# Mutating a minibinder against a bacterial lipocalin-like domain-containing protein

The target is a bacterial lipocalin-like domain-containing protein.

Target sequence: MTIKTSSSAVALGAGLLLALSACSAQPAGDASAPLDGQWRMTSLEAGGEGNYLEVPYSGQVIFDGDLFSVQASNPDVAAPDTAYTVSGYEAYYGLVDVDEDEGSFTVEVENALARDLVGQTLERRFEVEGDTLVLTPADPSEGWRVTYERLNAE

Starting binder sequence: PPLSPEEEELLRQMIIEMGFLFFQFGNMNRQFDRLEEKAENEENGDGLERVAARRDRMSARFAERFQEVFERLQALLYEIFRRQ

Computed backbone of the complex, before any changes:
Amino acid sequence: MTIKTSSSAVALGAGLLLALSACSAQPAGDASAPLDGQWRMTSLEAGGEGNYLEVPYSGQVIFDGDLFSVQASNPDVAAPDTAYTVSGYEAYYGLVDVDEDEGSFTVEVENALARDLVGQTLERRFEVEGDTLVLTPADPSEGWRVTYERLNAE
Amino acid sequence: PPLSPEEEELLRQMIIEMGFLFFQFGNMNRQFDRLEEKAENEENGDGLERVAARRDRMSARFAERFQEVFERLQALLYEIFRRQ
Repeated sequence: MTIKTSSSAVALGAGLLLALSACSAQPAGDASAPLDGQWRMTSLEAGGEGNYLEVPYSGQVIFDGDLFSVQASNPDVAAPDTAYTVSGYEAYYGLVDVDEDEGSFTVEVENALARDLVGQTLERRFEVEGDTLVLTPADPSEGWRVTYERLNAE
Repeated sequence: PPLSPEEEELLRQMIIEMGFLFFQFGNMNRQFDRLEEKAENEENGDGLERVAARRDRMSARFAERFQEVFERLQALLYEIFRRQ
């Protein structure tokens, strides 16, 4: 006859300890830290493979955890729009999911000036080197490359 | 007779402008191809219709811009040849 002893107190203690350990272990913020912050556009290049031309856009992108917001403006009021602009202005925000291993992120667009972007998932490639961020489309044939500098990077 | 430096610069700028419009048009079409493909894959008929309608309007604006630049180029060349 074997006596089975269950330690309910051990299970309660282990559960409480795991909860405290989970609250104190926060490595996920470090994984997304390279993109976090406010970024001011310093250049936008448009064109095709091997033939990029700088265009005089201005803009800003903000990453705040899983929140993403971008604005950009083409000062040439006569220029035709892209798929992302309305009257030369691009504006949308949504939820971002960053894949640092692939150097990419997706944005699930929640709201946009170009209303047919709403509900789209846009994919971008990124490179961060210090206070410089370069974004490109996942499909290079979209033909843009944008460079940002981090605001307040002192 | 050779072109003046001012005429050469104006012609160069207009050729660059036309080339850039050509690249912008191609890039815009690739961007819309992607948006339409996503709407089709999601069976979002209303979304596809809105994207396609906006694409048509923007294609027309590109056609207007090409025509405008082309007309300025023709006017410049006509003026150059008349002054020679």

All structures and effects described here are computed, not measured by experiment.

## Step 1: Phe20 to Leu and Arg65 to Ala

Mutating Phe20 to Leu and Arg65 to Ala weakens predicted affinity relative to the starting design, our first reference. In that design, Phe20 on helix 1 rests against the target's Ala46, Leu53 and Val55, and Arg65 on helix 2 against its Pro80. The variant cannot be placed reliably, perhaps because both replacements offer less packing surface.

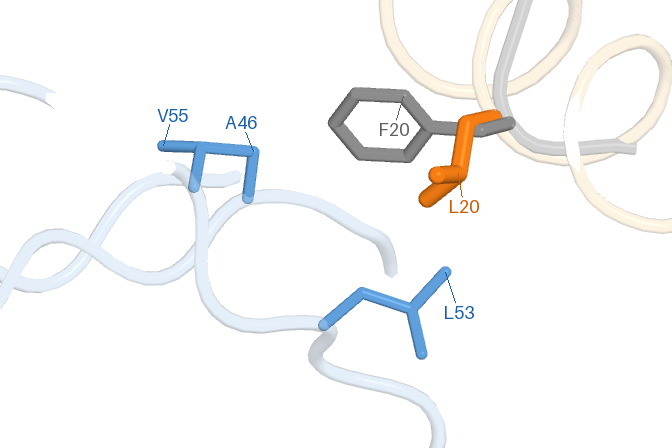
Phe20 to Leu overlaid on the reference pose, with the old side chain gray, the new one orange, and target Ala46, Leu53 and Val55 blue. Here and below, any dashes link polar atoms that lie close in one sampled model; the discussion ignores those that don't recur across predictions.

## Step 2: Phe32 to Gly and Leu35 to Lys

In a word, the prediction for Phe32 to Gly with Leu35 to Lys is worse. These helix 1 residues originally meet the target at Ala83 and at Leu117 and Gln120, respectively. No dependable pose emerges. Glycine may loosen the helix, but its effect cannot be separated from the lysine's.

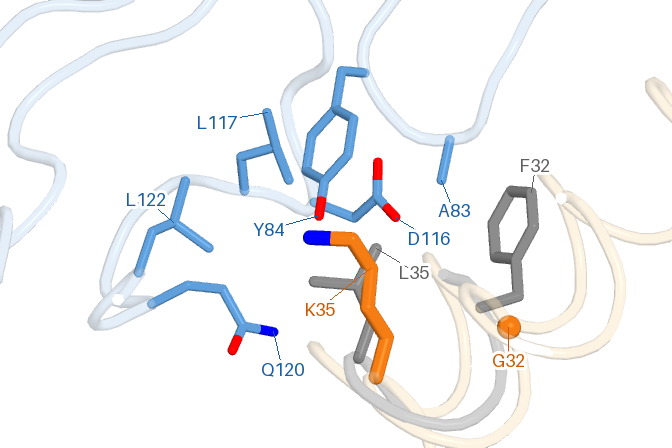
Leu35 to Lys and Phe32 to Gly overlaid on the reference pose, near target Ala83, Leu117 and Gln120.

## Step 3: Leu35 to Phe and Met58 to Tyr

With Leu35 to Phe and Met58 to Tyr, modelled binding seems weaker than for the reference. Leu35 lies against target Leu117 and Gln120, and Met58, on helix 2, against target Asp81. Two rigid rings may be hard to accommodate, though the variant's placement is too uncertain to tell.

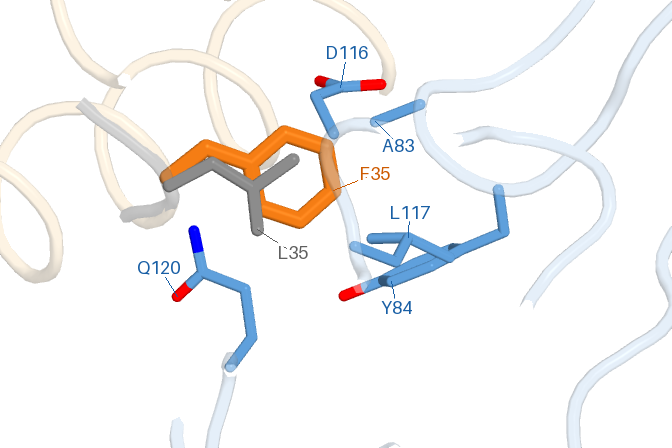
Leu35 to Phe overlaid on the reference pose, near target Leu117 and Gln120.

## Step 4: Met58 to Lys and Phe62 to Tyr

On this prediction, Met58 to Lys with Phe62 to Tyr makes binding stronger. Lys58 trades packing against target Asp81 for a salt bridge to target Asp116. Tyr62 keeps the contact with target Pro80 and adds a hydrogen bond to the Asp81 backbone.

The pose also shifts: binder Phe20 reaches target Tyr57, while binder Phe32 and Val51 lose contacts. Charge pairing plausibly helps, but neither mutation can be credited alone. This variant becomes the reference.

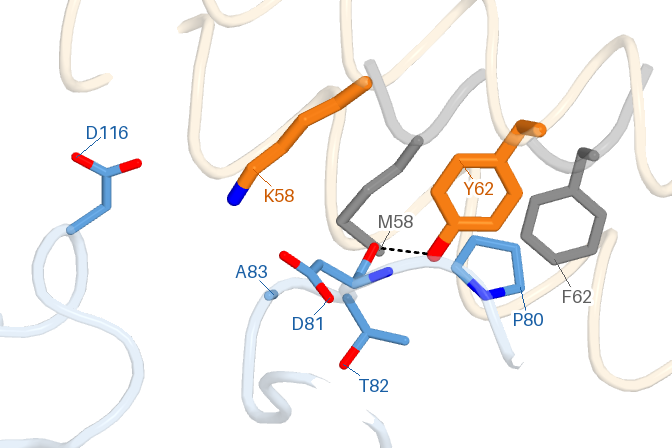
Met58 to Lys and Phe62 to Tyr, with target Pro80, Asp81 and Asp116.

## Step 5: Phe23 to Tyr and Gln24 to Lys

The computed effect of Phe23 to Tyr with Gln24 to Lys is strongly unfavorable. On helix 1, Phe23 covers target Gly47 and Gly143, and Gln24 touches target Thr82. The variant has no trustworthy pose. Burying an added hydroxyl or charge here could be costly.

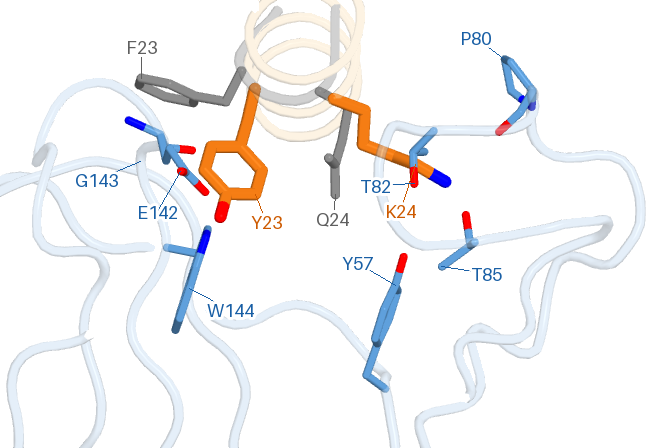
Phe23 to Tyr and Gln24 to Lys overlaid on the reference pose, near target Tyr57, Thr82 and Gly143.

## Step 6: Gly19 to Ile

Should Gly19 be mutated to Ile, recognition of the target is expected to improve. The glycine has no steady target contact, and isoleucine only grazes target Leu53, so contacts explain little. Replacing a flexible glycine may stabilize helix 1. Ile19 joins the reference.

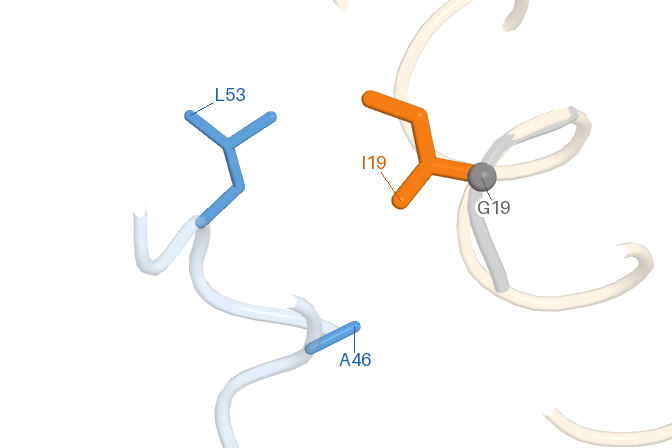
Gly19 to Ile, with target Ala46 and Leu53.

## Step 7: Phe20 to Tyr and Leu35 to Lys

Phe20 to Tyr with Leu35 to Lys lowers predicted affinity. Tyr20 gains a hydrogen bond to target Tyr57 but loses the packing against target Leu44 and Ala46. Lys35 adds a salt bridge and a backbone hydrogen bond with target Asp116. The new polar bonds may not repay the lost hydrophobic contact.

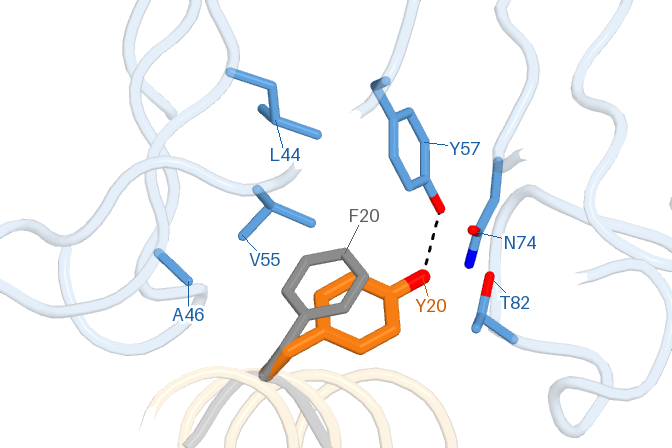
Phe20 to Tyr, with target Leu44, Ala46, Val55 and Tyr57.

## Step 8: Glu17 to His and Ile19 to Leu

Summed up briefly, Glu17 to His with Ile19 to Leu is predicted to be far worse. Binder Glu17 sits near the like charge of target Asp76, and Ile19 brushes target Leu53. Removing a repulsion sounds helpful, yet the variant finds no convincing pose. The old contacts do not explain this.

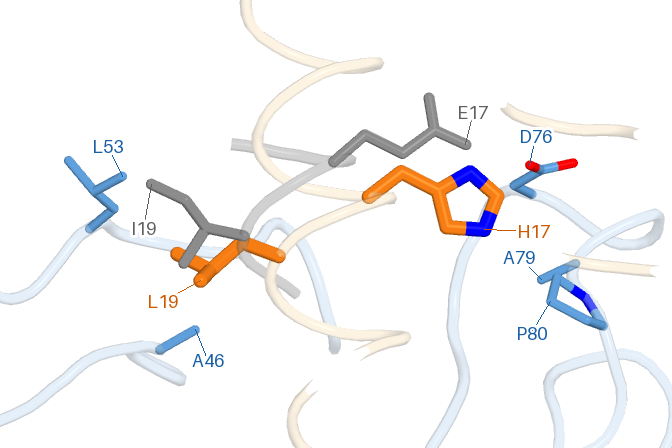
Glu17 to His and Ile19 to Leu, with target Leu53 and Asp76.

## Step 9: Phe23 to Glu and Arg65 to Leu

For Phe23 to Glu with Arg65 to Leu, computed binding strength falls far below the reference. Glu23 only skims target Gly47 and Asn51, where the ring covered two glycines. Leu65 still touches target Pro80 but loses arginine's salt bridge to target Asp76. The pose shifts, and binder Phe20 leaves target Leu44 and Tyr57. Any of these losses could contribute.

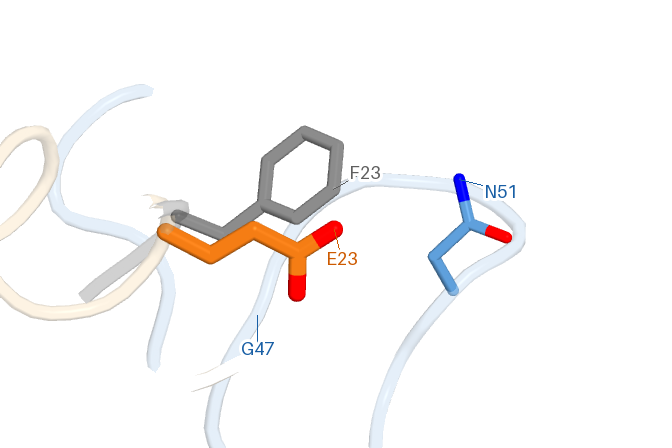
Phe23 to Glu, with the old binder overlaid on the new pose, near target Gly47 and Asn51.

## Step 10: Arg34 to Ser and Tyr62 to Arg

As modelled, Arg34 to Ser with Tyr62 to Arg would make binding much weaker. Arg34, on helix 1, hardly reaches target Gln120, whereas Tyr62 engages target Pro80 and Asp81. A charged side chain may suit that proline poorly, but the variant's binding mode is unresolved.

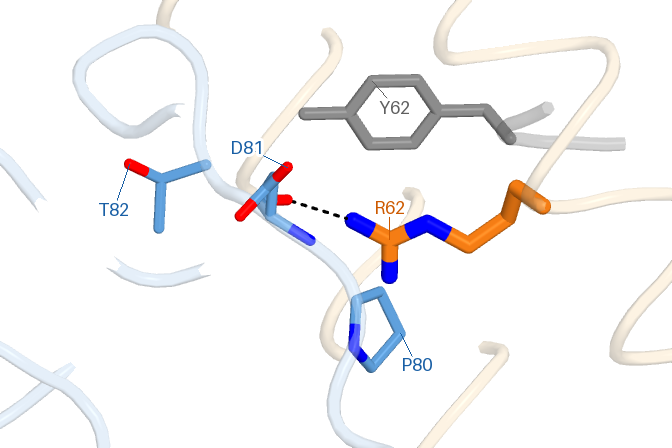
Tyr62 to Arg, with target Pro80, Asp81 and Thr82.

## Step 11: Asn27 to Gln

Asn27 to Gln has a strongly unfavorable predicted effect. At this helix 1 position, both amides contact target Glu142 and hydrogen bond to its backbone, and binder Gln24 even gains a bond to target Tyr57. The contacts leave the drop unexplained, although the extra methylene may strain the fit.

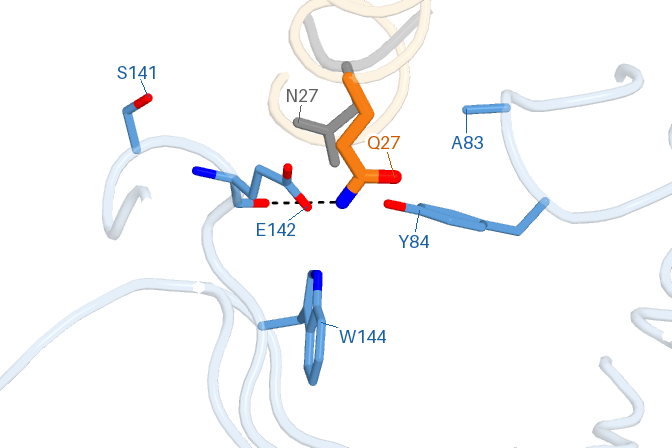
Asn27 to Gln, with target Tyr84, Glu142 and Trp144.

## Step 12: Asn27 to Leu and Tyr62 to Pro

With Asn27 to Leu and Tyr62 to Pro, recognition is expected to deteriorate sharply. Neither new side chain can reproduce the hydrogen bonds to the target backbone at Glu142 and Asp81, and no reliable complex results. Proline may also distort helix 2.

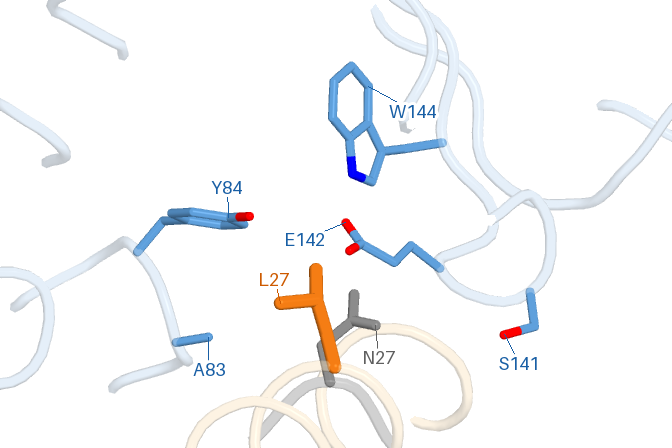
Asn27 to Leu, with target Tyr84, Glu142 and Trp144.

## Step 13: Tyr62 to Ile

Tyr62 to Ile improves predicted affinity. Isoleucine gives up the hydrogen bond to target Asp81 but stays against Pro80, and binder Met28 gains contact with target Thr82. A compact hydrophobic fit seems to matter more here than that bond. The reference now carries Ile62.

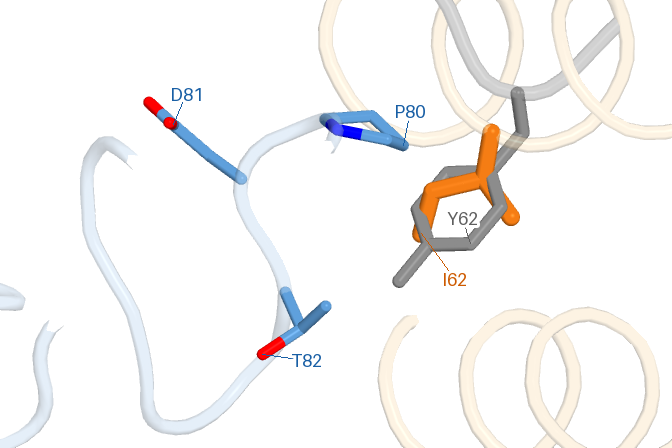
Tyr62 to Ile, with target Pro80, Asp81 and Thr82.

## Step 14: Gln31 to Phe and Ile62 to Asn

The computed verdict on Gln31 to Phe with Ile62 to Asn is far worse. Phe31, on helix 1, touches target Ala83, Asp116 and Leu117 but loses glutamine's hydrogen bond to the Ala83 backbone. Asn62 puts a polar group against target Pro80, and binder Lys58 switches its salt bridge from target Asp116 to Asp81. Broader packing apparently cannot offset these changes.

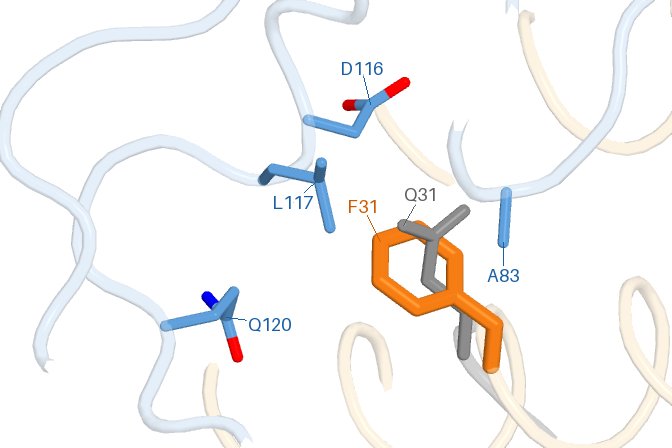
Gln31 to Phe, with target Ala83, Asp116 and Leu117.

## Step 15: Ile19 to Met and Phe20 to Asp

With Ile19 to Met and Phe20 to Asp, predicted binding is much weaker than for the reference. Ile19 is peripheral, but Phe20 nestles among target Leu44, Ala46, Val55 and Tyr57. The variant cannot be positioned with confidence, plausibly because a small carboxylate suits this hydrophobic patch badly.

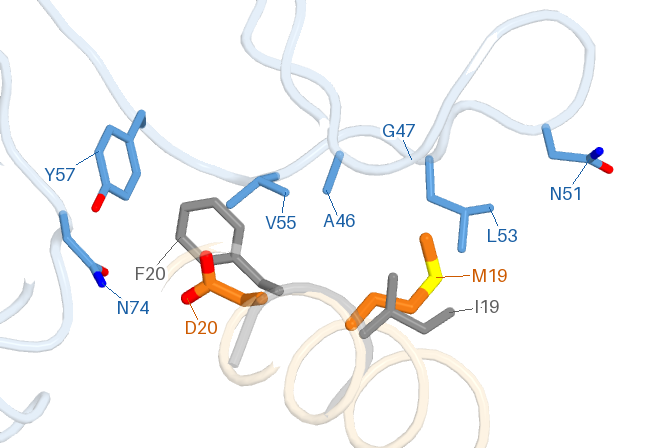
Phe20 to Asp and Ile19 to Met overlaid on the reference pose, near target Ala46, Leu53, Val55 and Tyr57.

## Step 16: Met28 to Leu and Arg65 to Tyr

On this prediction, Met28 to Leu with Arg65 to Tyr strengthens binding. Tyr65 replaces the salt bridge to target Asp76 with a hydrogen bond and extends its packing from Pro80 to Ala78 and Ala79. Leu28 touches target Thr82 more lightly than methionine, and binder Gln24 gains a hydrogen bond to target Tyr57. Fuller coverage of the loop may help, though neither mutation is tested alone. Both enter the reference.

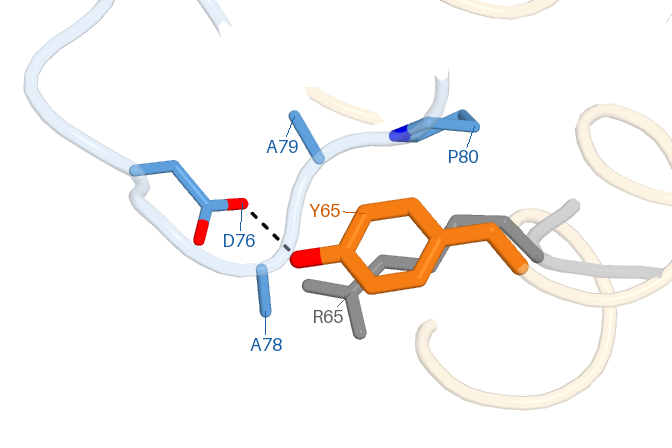
Arg65 to Tyr, with target Asp76, Ala78, Ala79 and Pro80.

## Step 17: Asn27 to Val

The modelled effect of Asn27 to Val is roughly neutral. Valine loses the backbone hydrogen bond to target Glu142, but stays against that residue and adds contact with target Tyr84. Packing by a short side chain may balance the missing bond. The reference keeps Asn27.

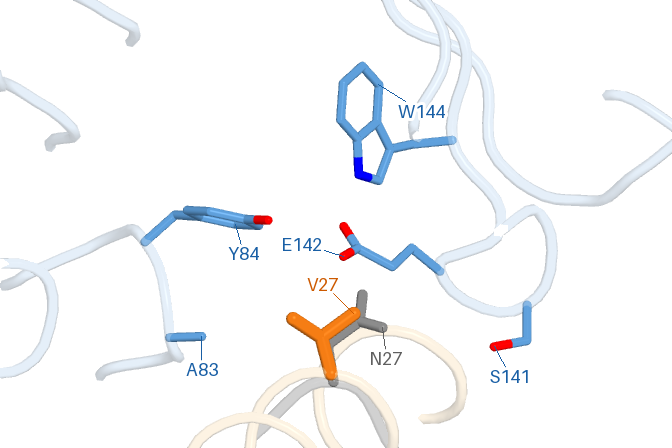
Asn27 to Val, with target Tyr84 and Glu142.

## Step 18: Asn27 to Glu

Should Asn27 be mutated to Glu, recognition is predicted to deteriorate. Glu27 hydrogen bonds to target Tyr84 instead of the Glu142 backbone and brings its charge close to that glutamate. Repulsion may contribute, but uncharged glutamine also fares badly, which suggests that length matters.

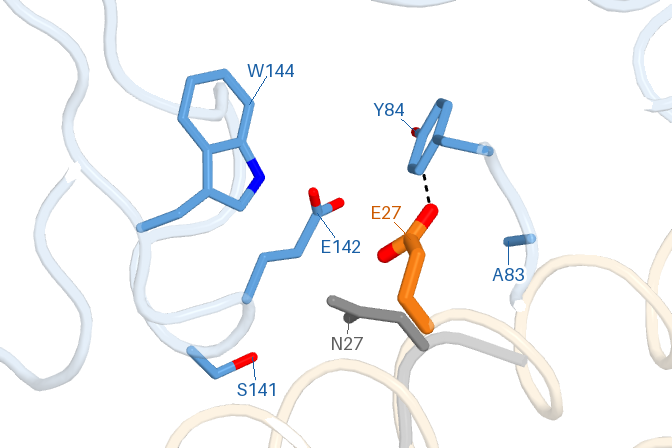
Asn27 to Glu, with target Tyr84 and Glu142.

## Step 19: Phe23 to Asn and Tyr78 to Glu

Phe23 to Asn with Tyr78 to Glu weakens predicted affinity. Asn23 exchanges the ring's packing over target Gly47 and Gly143 for a hydrogen bond to the Gly143 backbone. Binder position 78 has no steady target contact either way, so the lost ring is the likelier cause, though an effect on helix 2 remains possible.

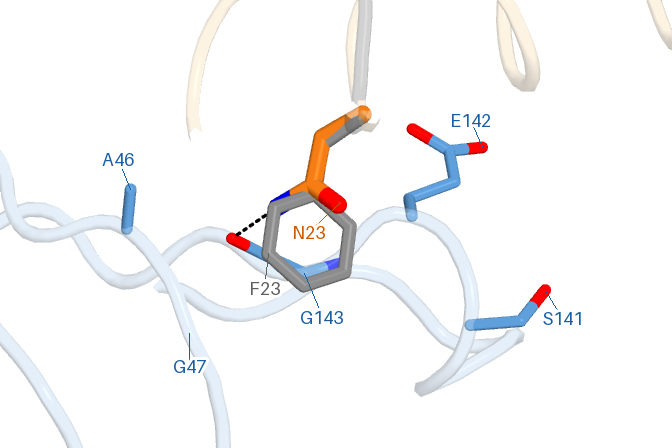
Phe23 to Asn, with target Gly47 and Gly143.

## The resulting design

The best design is the reference from step 16, with a confidently modelled interface and far better predicted binding than the start. It carries Gly19 to Ile, Met28 to Leu, Met58 to Lys, Phe62 to Ile and Arg65 to Tyr.

Final sequence: PPLSPEEEELLRQMIIEMIFLFFQFGNLNRQFDRLEEKAENEENGDGLERVAARRDRKSARIAEYFQEVFERLQALLYEIFRRQ

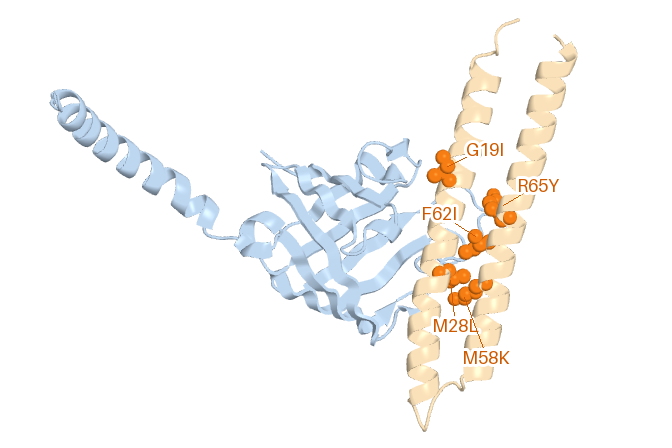
The final complex, with the target pale blue, the binder pale orange, and side chains that differ from the start as orange spheres.

## What this target wants from a binder

On binder helix 1, the predictions favor nonpolar rings: Phe20 in the target's Leu44, Ala46, Val55 and Tyr57 patch, and Phe23 over its Gly47 and Gly143. They also favor isoleucine over glycine at 19, a short, neutral Asn or Val at 27, and Gln31 bonded to the target's Ala83 backbone.

On helix 2, they favor positive Arg54 and Lys58 beside target Asp116, hydrophobic Ile62 against target Pro80 and Thr82, and Tyr65 along the target's loop from Asp76 to Pro80.

The predictions discourage longer side chains at binder position 27. They also argue against polar replacements at 20 and 23, and Arg, Asn or Pro at 62, although that evidence comes from paired mutations. An extra hydrogen bond is not, by itself, a reason to give up hydrophobic packing.